The target is diadenosine tetraphosphate (Ap4A) hydrolase from Corynebacterium ammoniagenes, possibly a single domain of it, and the binder is a 73-residue minibinder.

Target sequence: MTEIEPSVFTKIINGELPGRFVYRDDKCAAFLTIEPLRYGHTLVVPLKQVDKWTDLDSETWLHLSNVSQEIGEAIKTAYDTPRTGFIIAGFDVHHTHIHLFPTEEMAEFDFSKAMAADATDPKAMDEAATRLRQHLNTDENGYRLS

Starting binder: MDDVLEESPDFYLEKGESGNYILFLFPNGDRNNYKIFSLDPDKFDDVPEIIKAGDDFYLVYRKDDKFYVEKLN

The predicted pose of the binder on its target:
Amino acid sequence: MTEIEPSVFTKIINGELPGRFVYRDDKCAAFLTIEPLRYGHTLVVPLKQVDKWTDLDSETWLHLSNVSQEIGEAIKTAYDTPRTGFIIAGFDVHHTHIHLFPTEEMAEFDFSKAMAADATDPKAMDEAATRLRQHLNTDENGYRLS
Amino acid sequence: MDDVLEESPDFYLEKGESGNYILFLFPNGDRNNYKIFSLDPDKFDDVPEIIKAGDDFYLVYRKDDKFYVEKLN
């Protein structure tokens, strides 16, 4: 095993840092970002710590894409927005992550408009997690309830 | 290129995707009961330090070659 420094997302996945999970399986996890563009803004992250999404193996990328589509539909439905935004950037955290967020207009595709972490309402963040888990039929740790 | 800047049982400092520093304080080491701060990097010449003294946390930093100490609440 190569010993690269664990990313913040790896630490969240491993339970070393707090996270509001909405989905989780043996290949990826999804949890709310602490700097949301809108409440419900979710990060979909492979368990493998691979920097660039273009370096993911095909099986991982296809799974990540499939999960992102399901979560994207859940977000659109939960927030009754016409679209779910989809962004991959990755300049600051070198661990592949897909941004999914409720969106109504093009101007919302601007990270400079994200809420600061200490400006979010913890109750609204908890409610967002609960709402998405209900639409995804997942438990508090993001695992399917079946 | 590290997104984790400083860590200890009492606090965690990272760089968020916004470019802000994000600081978690764990007053009793409780990872589930934390305080969170968003800090503008332009406030600091360098990555700030966090110091715990008793039950209090302090932000220690340099700006324009002057030292500042601020109590975190």

The site is mostly loops, with some helix and strand. It includes the target's nonpolar V8, L17, P18, I34 and V93, its charged K11, E35 and D118, and its histidines H94, H97 and H99. Every structure and binding outcome here comes from computation, with no measurement behind it.

Each candidate carries replacements in the incumbent, the best design up to that point, and is compared with it. Residues are the binder's unless identified as the target's.

## Candidate 1

E14W+E17N+S38Y alters strand residue E14, which lies against target V8; loop residue E17, which hydrogen-bonds to target H97, H99 and E35; and strand residue S38, whose backbone bonds to target D118. Predicted binding is much weaker, with no reliable pose. Lost charge at 17 or added bulk at 14 or 38 could be responsible.

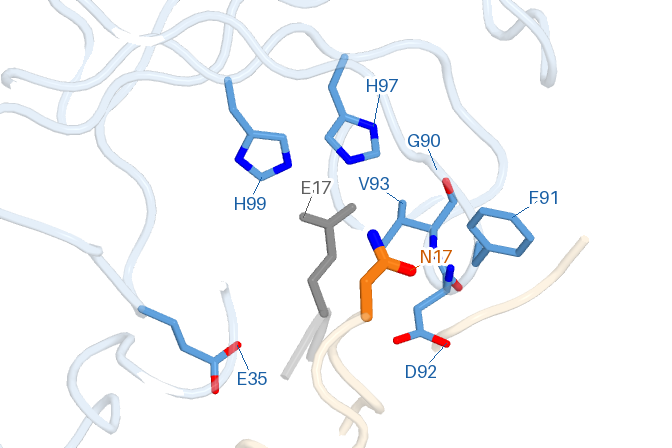
E17N laid onto the earlier pose near target E35, H97 and H99, with the old side chain gray, the new one orange and target residues blue. The close-ups each come from a single predicted structure, whose polar contacts are dashed; the description keeps to bonds found in a majority of the models.

## Candidate 2

Y34N+I36V+S38T changes Y34, on a loop against target P18, the strand residue I36, against target A117 and D118, and nearby S38. The set is computed to be highly unfavorable, and the binder cannot be placed with confidence. Smaller side chains at 34 and 36 may give up packing, while threonine's branch may crowd position 38.

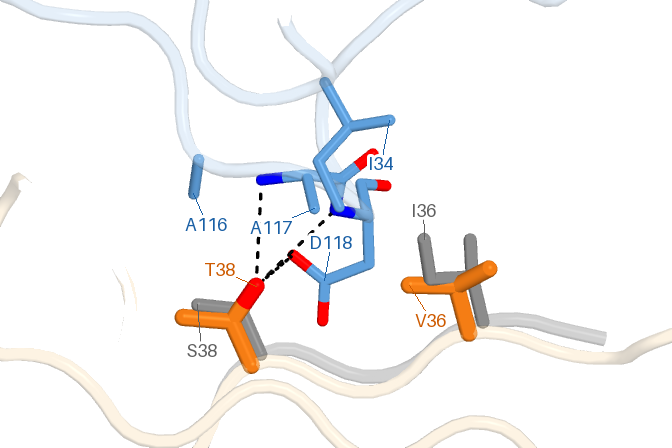
S38T and I36V beside target I34, A116, A117 and D118.

## Candidate 3

In D3W+E7K+K15R+G19D, loop residue D3 starts out touching target V8 and V93, and strand residue E7 forms a salt bridge with target K11. K15 and G19 have no lasting contacts. This candidate is expected to be a far weaker binder, and its pose is uncertain. One possible cause is that E7K turns attraction to the target lysine into repulsion.

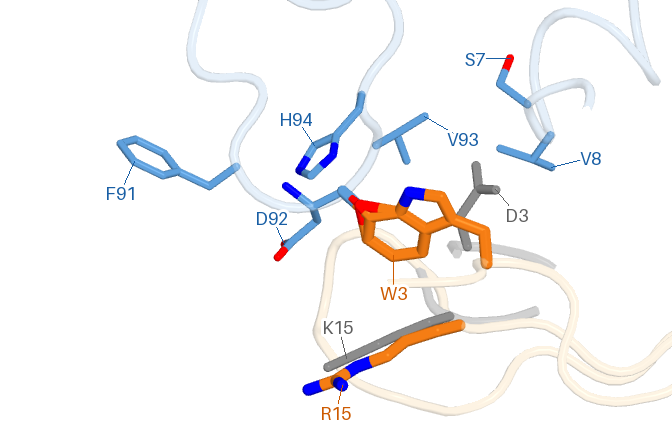
D3W and K15R near target V8, D92, V93 and H94.

## Candidate 4

V4Y+E7R+E17R+F24Y replaces V4 and E7, both next to target K11, the histidine-binding E17, and F24, a strand residue resting on target P18 and I34. The combination is expected to reduce affinity sharply. No trustworthy complex emerges, perhaps because arginine suits neither the target's lysine nor its histidine pair.

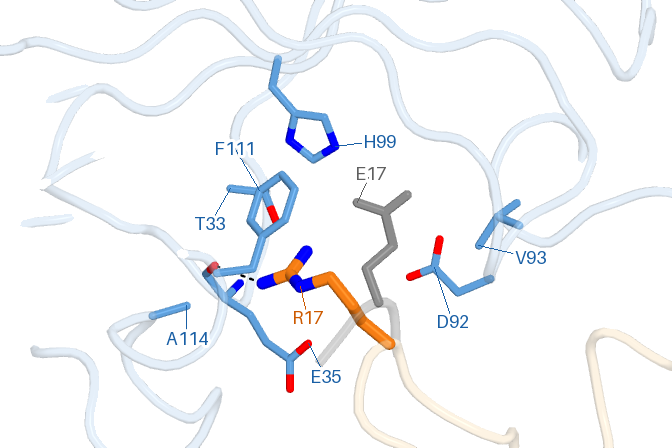
E17R among target E35, D92, H99 and F111.

## Candidate 5

D2F+K15E+R31H+S38P changes D2 and K15, which lack stable contacts, along with R31 and S38. From its loop, R31 hydrogen-bonds to the backbone of target E16, while S38 bonds to target D118. Predicted binding is far weaker, again without a dependable pose. Proline may distort the strand at 38, and histidine may fall short of arginine's reach.

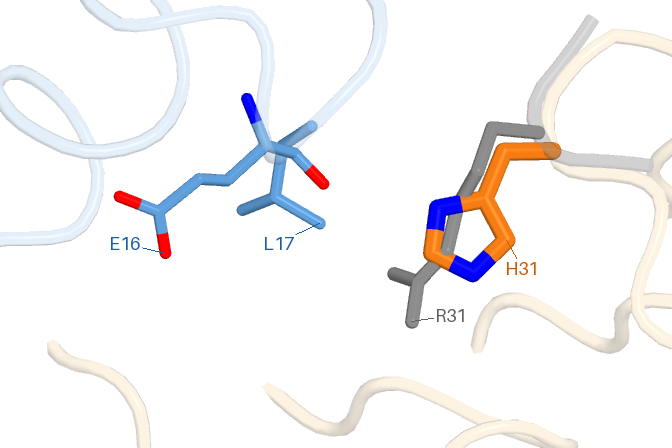
R31H laid onto the earlier pose beside target E16 and L17.

## Candidate 6

M1Q+E17Y+F24V+I36L affects M1 at target H94, E17 at target H97 and H99, F24 at target P18 and I34, and I36 at target A117 and D118. Together these are computed to be strongly unfavorable. With no credible pose, losing the carboxylate at 17 and the ring at 24 are only possible explanations.

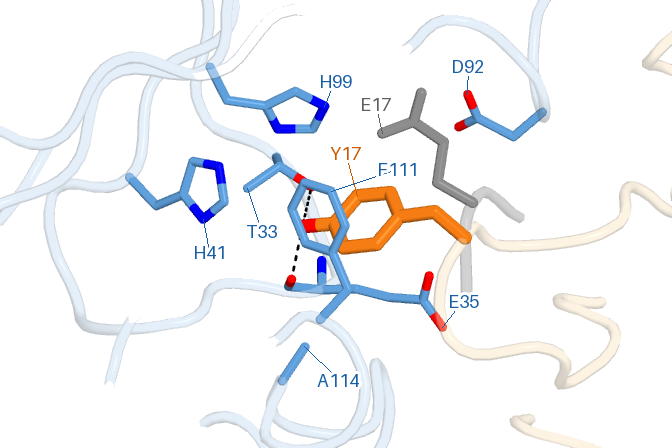
E17Y near target E35, D92, H99 and F111.

## Candidate 7

D2S+E14Y+N20R replaces D2, which has no regular partner, E14, against target V8, and strand residue N20, which grazes target E35. The result is expected to be a much stronger binder and becomes the incumbent.

R20 forms a salt bridge with target E35, hydrogen-bonds to the backbone of target A114 and lies along target A116. Y14 covers target V8 and V93, S2 brushes target E5, and D3 moves from target V8 to hydrogen-bond with target H94. A complementary charge at 20 and a ring over the valines probably help, though their shares cannot be separated.

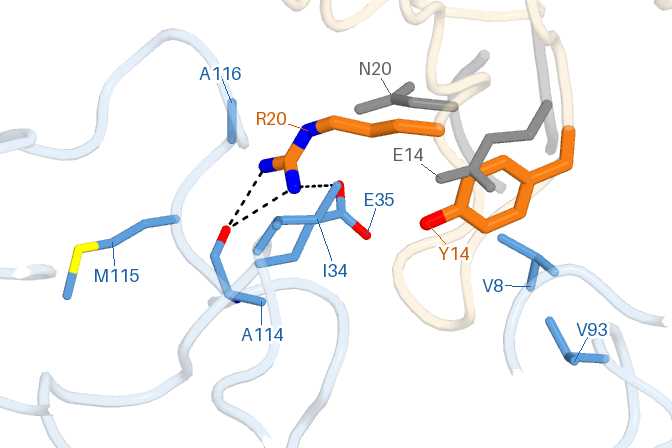
N20R and E14Y with target V8, E35, V93, A114 and A116.

## Candidate 8

E17D shortens a side chain that now hydrogen-bonds to target H97, H99 and the G90 backbone, and touches target F111. Predicted binding is stronger, and D17 is carried forward.

Aspartate keeps the histidine bonds but gives up target G90 and F111, while S38 gains a bond to the backbone of target D118. The contacts do not clearly explain the gain; a shorter carboxylate may hold the histidines with less strain or less loss of flexibility.

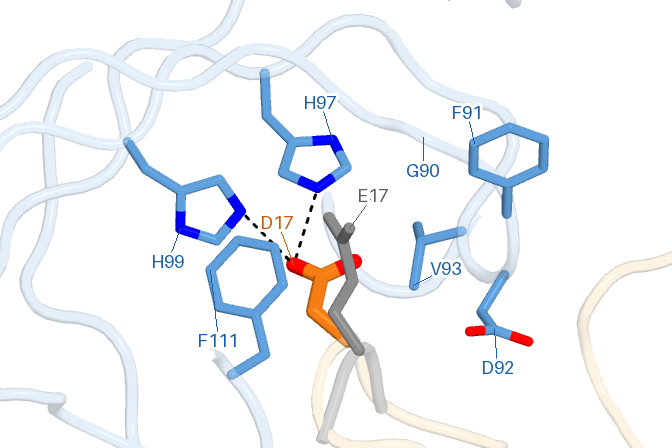
E17D with target G90, H97, H99 and F111.

## Candidate 9

M1R+D3N+Y12F+I22V changes the now unengaged M1, D3 at target V93 and H94, and two strand residues: Y12 on target V8, K11 and L17, and I22 on target I34 and E35. These replacements are expected to reduce affinity.

F12 keeps tyrosine's partners and R1 only skims target H94. N3 loses the bonds to that histidine and V22 no longer reaches target I34, either of which could account for the decline.

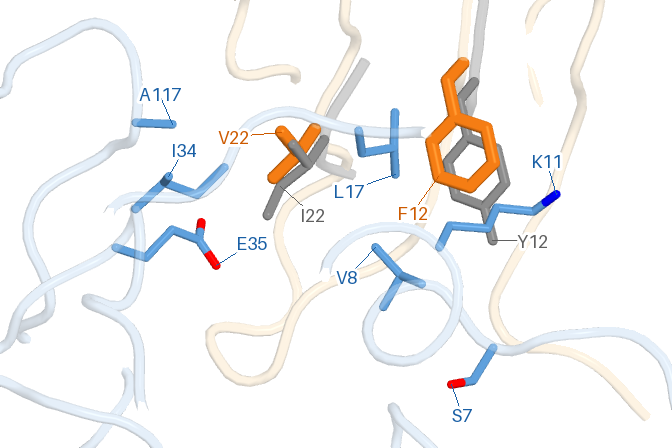
Y12F and I22V near target V8, K11, L17, I34 and E35.

## Candidate 10

S18Y enlarges a loop serine that hydrogen-bonds to target E35. Predicted binding is essentially unchanged, so the incumbent stays.

The tyrosine bonds to the backbone of target E35 and packs against target H99, F111 and A114, but D3 loses its bonds to target H94. Gains and losses may cancel.

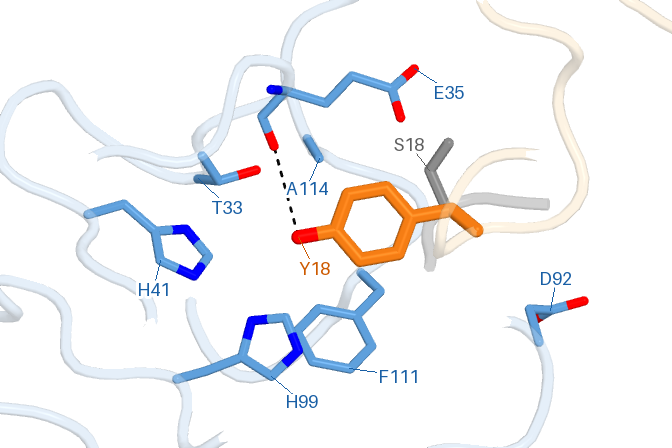
S18Y among target E35, H99, F111 and A114.

## Candidate 11

D3Y+Y14W+K15R alters D3 at target V93 and H94, Y14 over target V8 and V93, and strand residue K15, now against target D92. This candidate is expected to be a weaker binder.

Y3 leaves target H94 for target E5, W14 trades target V93 for target I34, and R15 makes only glancing contact with target D92 and V93. The larger rings may loosen the hold on this target loop.

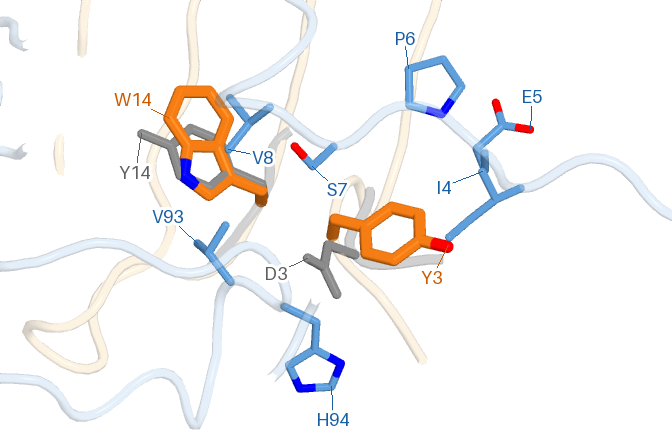
D3Y and Y14W near target E5, V8, V93 and H94.

## Candidate 12

S2Y+D3L+Y34L replaces three loop residues: S2 against target E5, D3 bonded to target H94, and Y34 on target P18. The set is computed to be unfavorable.

L34 still meets target P18, and Y2 grazes target D92 and H94. L3 touches those same two but its side chain cannot hydrogen-bond, and S38 loses bonds to the backbone of target A117 and D118. The missing polar contacts are a plausible cause.

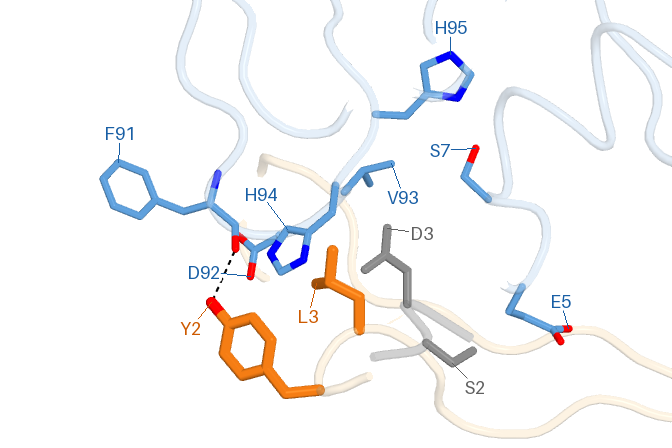
D3L and S2Y near target E5, D92 and H94.

## Candidate 13

Y12F+R20A+I22M+F24M changes Y12 at target V8, K11 and L17, R20 at target E35, A114 and A116, I22 at target I34 and E35, and F24 at target L17, P18 and I34. Predicted binding is much weaker.

F12 and M22 keep their partners, but A20 scarcely reaches target E35, M24 retains only target P18, and D3 leaves target H94. Losing the arginine's salt bridge and backbone bond is a likely contributor.

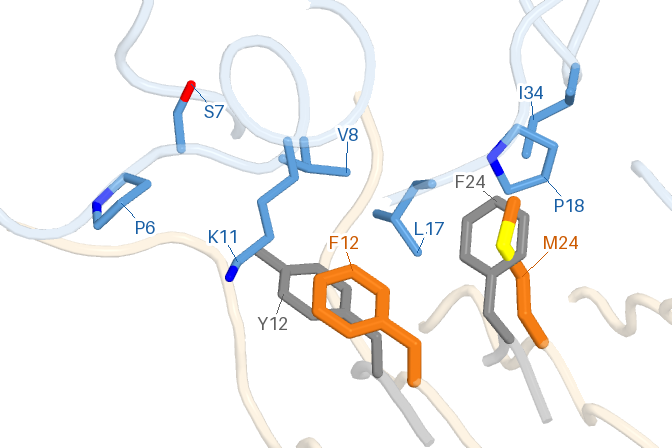
Y12F and F24M with target V8, K11, L17, P18 and I34.

## Candidate 14

E7Q+G16D+S38I replaces E7, paired with target K11 but close to the like-charged target E5; strand residue G16, just brushing target E35 and D92; and S38, hydrogen-bonded to target A117 and D118. The changes are expected to reduce affinity greatly.

The binder shifts. Q7 loses the salt bridge, D16 finds no stable partner, and I38 packs against target A116 through D118 without hydrogen bonds. Repulsion between D16 and the target's acids may add to these losses.

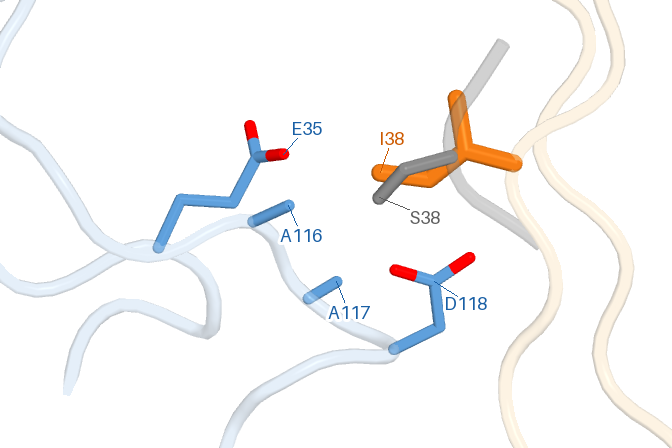
S38I beside target E35, A116, A117 and D118.

## Candidate 15

K15R+N32E+N33P+R62K changes K15, against target D92, plus loop residues N32 and N33 and strand residue R62, none of which holds a contact. The set is expected to enhance affinity, making this the new incumbent.

R15 forms a salt bridge with target D92, E32 grazes target P18, and P33 and K62 stay off the interface. The bridge may help, as may a loop stiffened by proline. K15R also appears in candidates 3 and 11, so it does not guarantee a predicted gain.

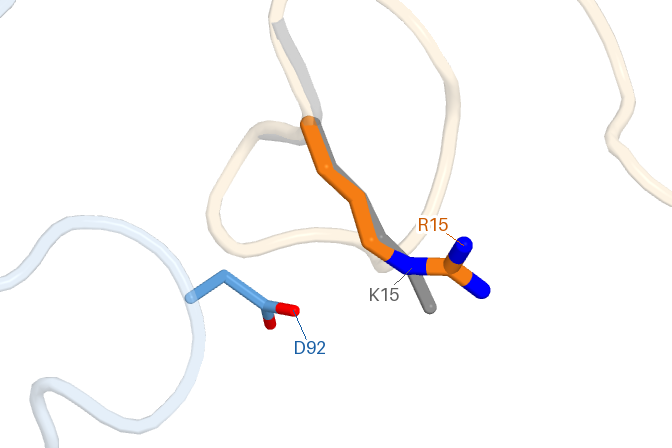
K15R beside target D92.

## Candidate 16

G19S+F26Y+R31I+F37D alters G19, which has no steady partner, loop residue F26 on target L17 and P18, R31 along target G15 through L17, and strand residue F37 against target D118. This candidate is expected to be a far weaker binder, with no convincing pose. Isoleucine cannot reproduce arginine's hydrogen bond to the backbone of target G15, and D37 may repel target D118.

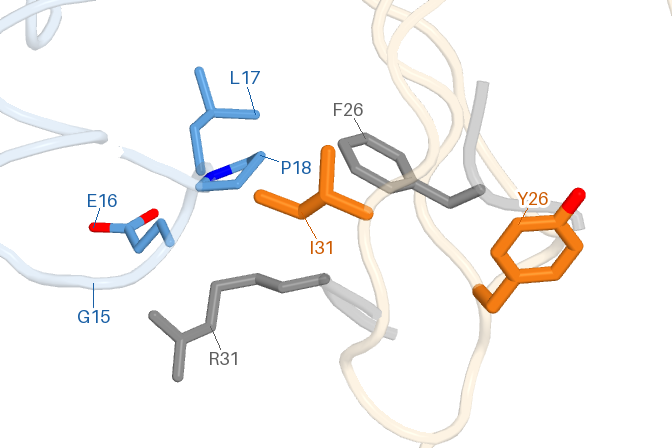
R31I and F26Y laid onto the earlier pose near target G15, E16, L17 and P18.

## Candidate 17

S38R replaces a serine that lies against target A116 and hydrogen-bonds to target E35, A117 and D118. On its own, it is computed to be highly unfavorable and leaves no reliable pose. Despite the nearby acids, arginine probably does not fit. A tight space would also agree with the results for sets containing tyrosine, threonine, proline or isoleucine here.

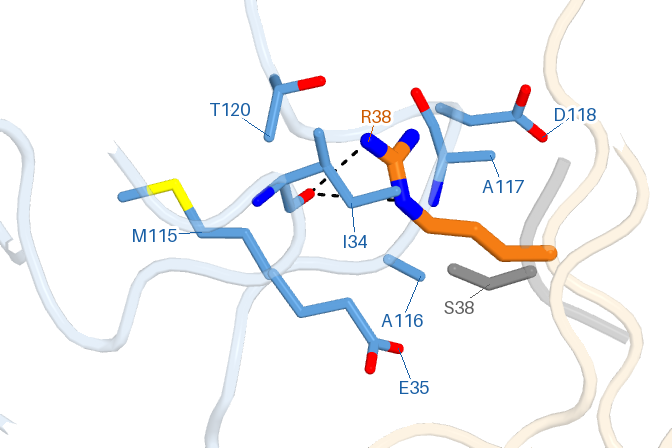
S38R near target E35, A116, A117 and D118.

## Candidate 18

Y12M+G16Y+S18L changes Y12 on target V8, K11 and L17, G16 at the edge of target D92, and S18, bonded to target E35. Predicted binding is weaker.

Y16 reaches target F9, T33, I34 and E35, and L18 meets target D92 and F111. However, M12 keeps only target L17, and the bonds from position 18 to target E35 and from D3 to target H94 disappear. The new contacts apparently do not make up for these losses.

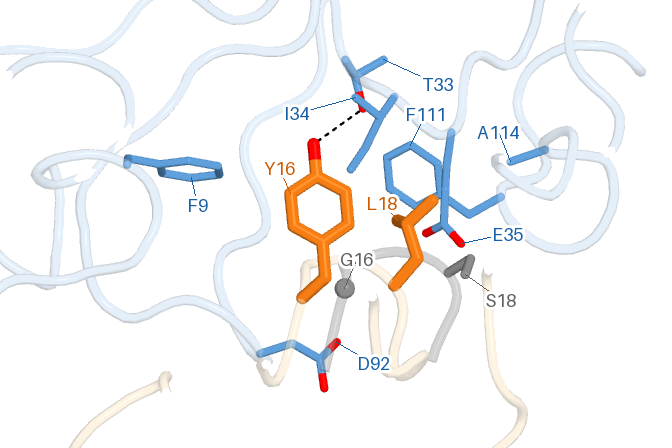
G16Y and S18L among target F9, T33, I34, E35, D92 and F111.

## What the predictions favor

The best design overall is candidate 15, carrying D2S+E14Y+K15R+E17D+N20R+N32E+N33P+R62K. Its modelled interface is confident, and it is expected to be a much stronger binder than the start.

Final binder: MSDVLEESPDFYLYRGDSGRYILFLFPNGDREPYKIFSLDPDKFDDVPEIIKAGDDFYLVYKKDDKFYVEKLN

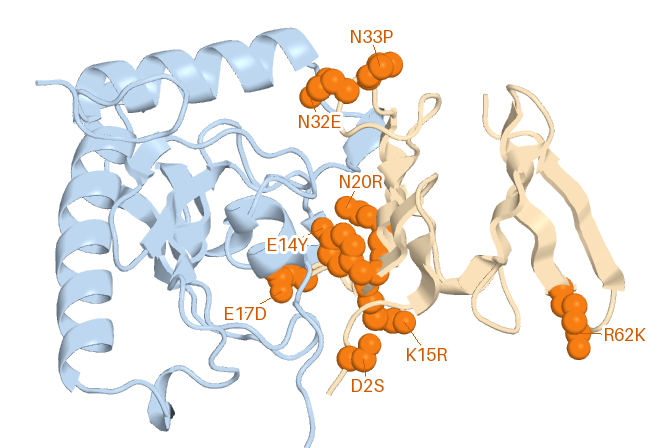
The final complex, with the target pale blue, the binder pale orange and side chains that differ from the start as orange spheres.

The predictions favor a short carboxylate at binder position 17 for target H97 and H99, and a small serine at 38 against target A116 through D118. Both preferences rest on single replacements, as does the finding that position 18 tolerates tyrosine without predicted benefit.

Evidence from combined replacements supports arginine at 20 and 15 for target E35 and D92, aspartate at 3 for target H94, glutamate at 7 for target K11, and arginine at 31 for the backbone of target G15. The favored nonpolar contacts come from Y12 and Y14 around target V8, I22 and I36 on target I34, and F24, F26 and Y34 on target P18.

The predictions argue against bulk at 38 and, less directly, against positive charge at 7 or 17, acids at 16 or 37 beside the target's own, and trimming the side chains that cover its nonpolar patches. Extra packing brings no predicted gain in the candidates where it comes at the cost of these polar contacts.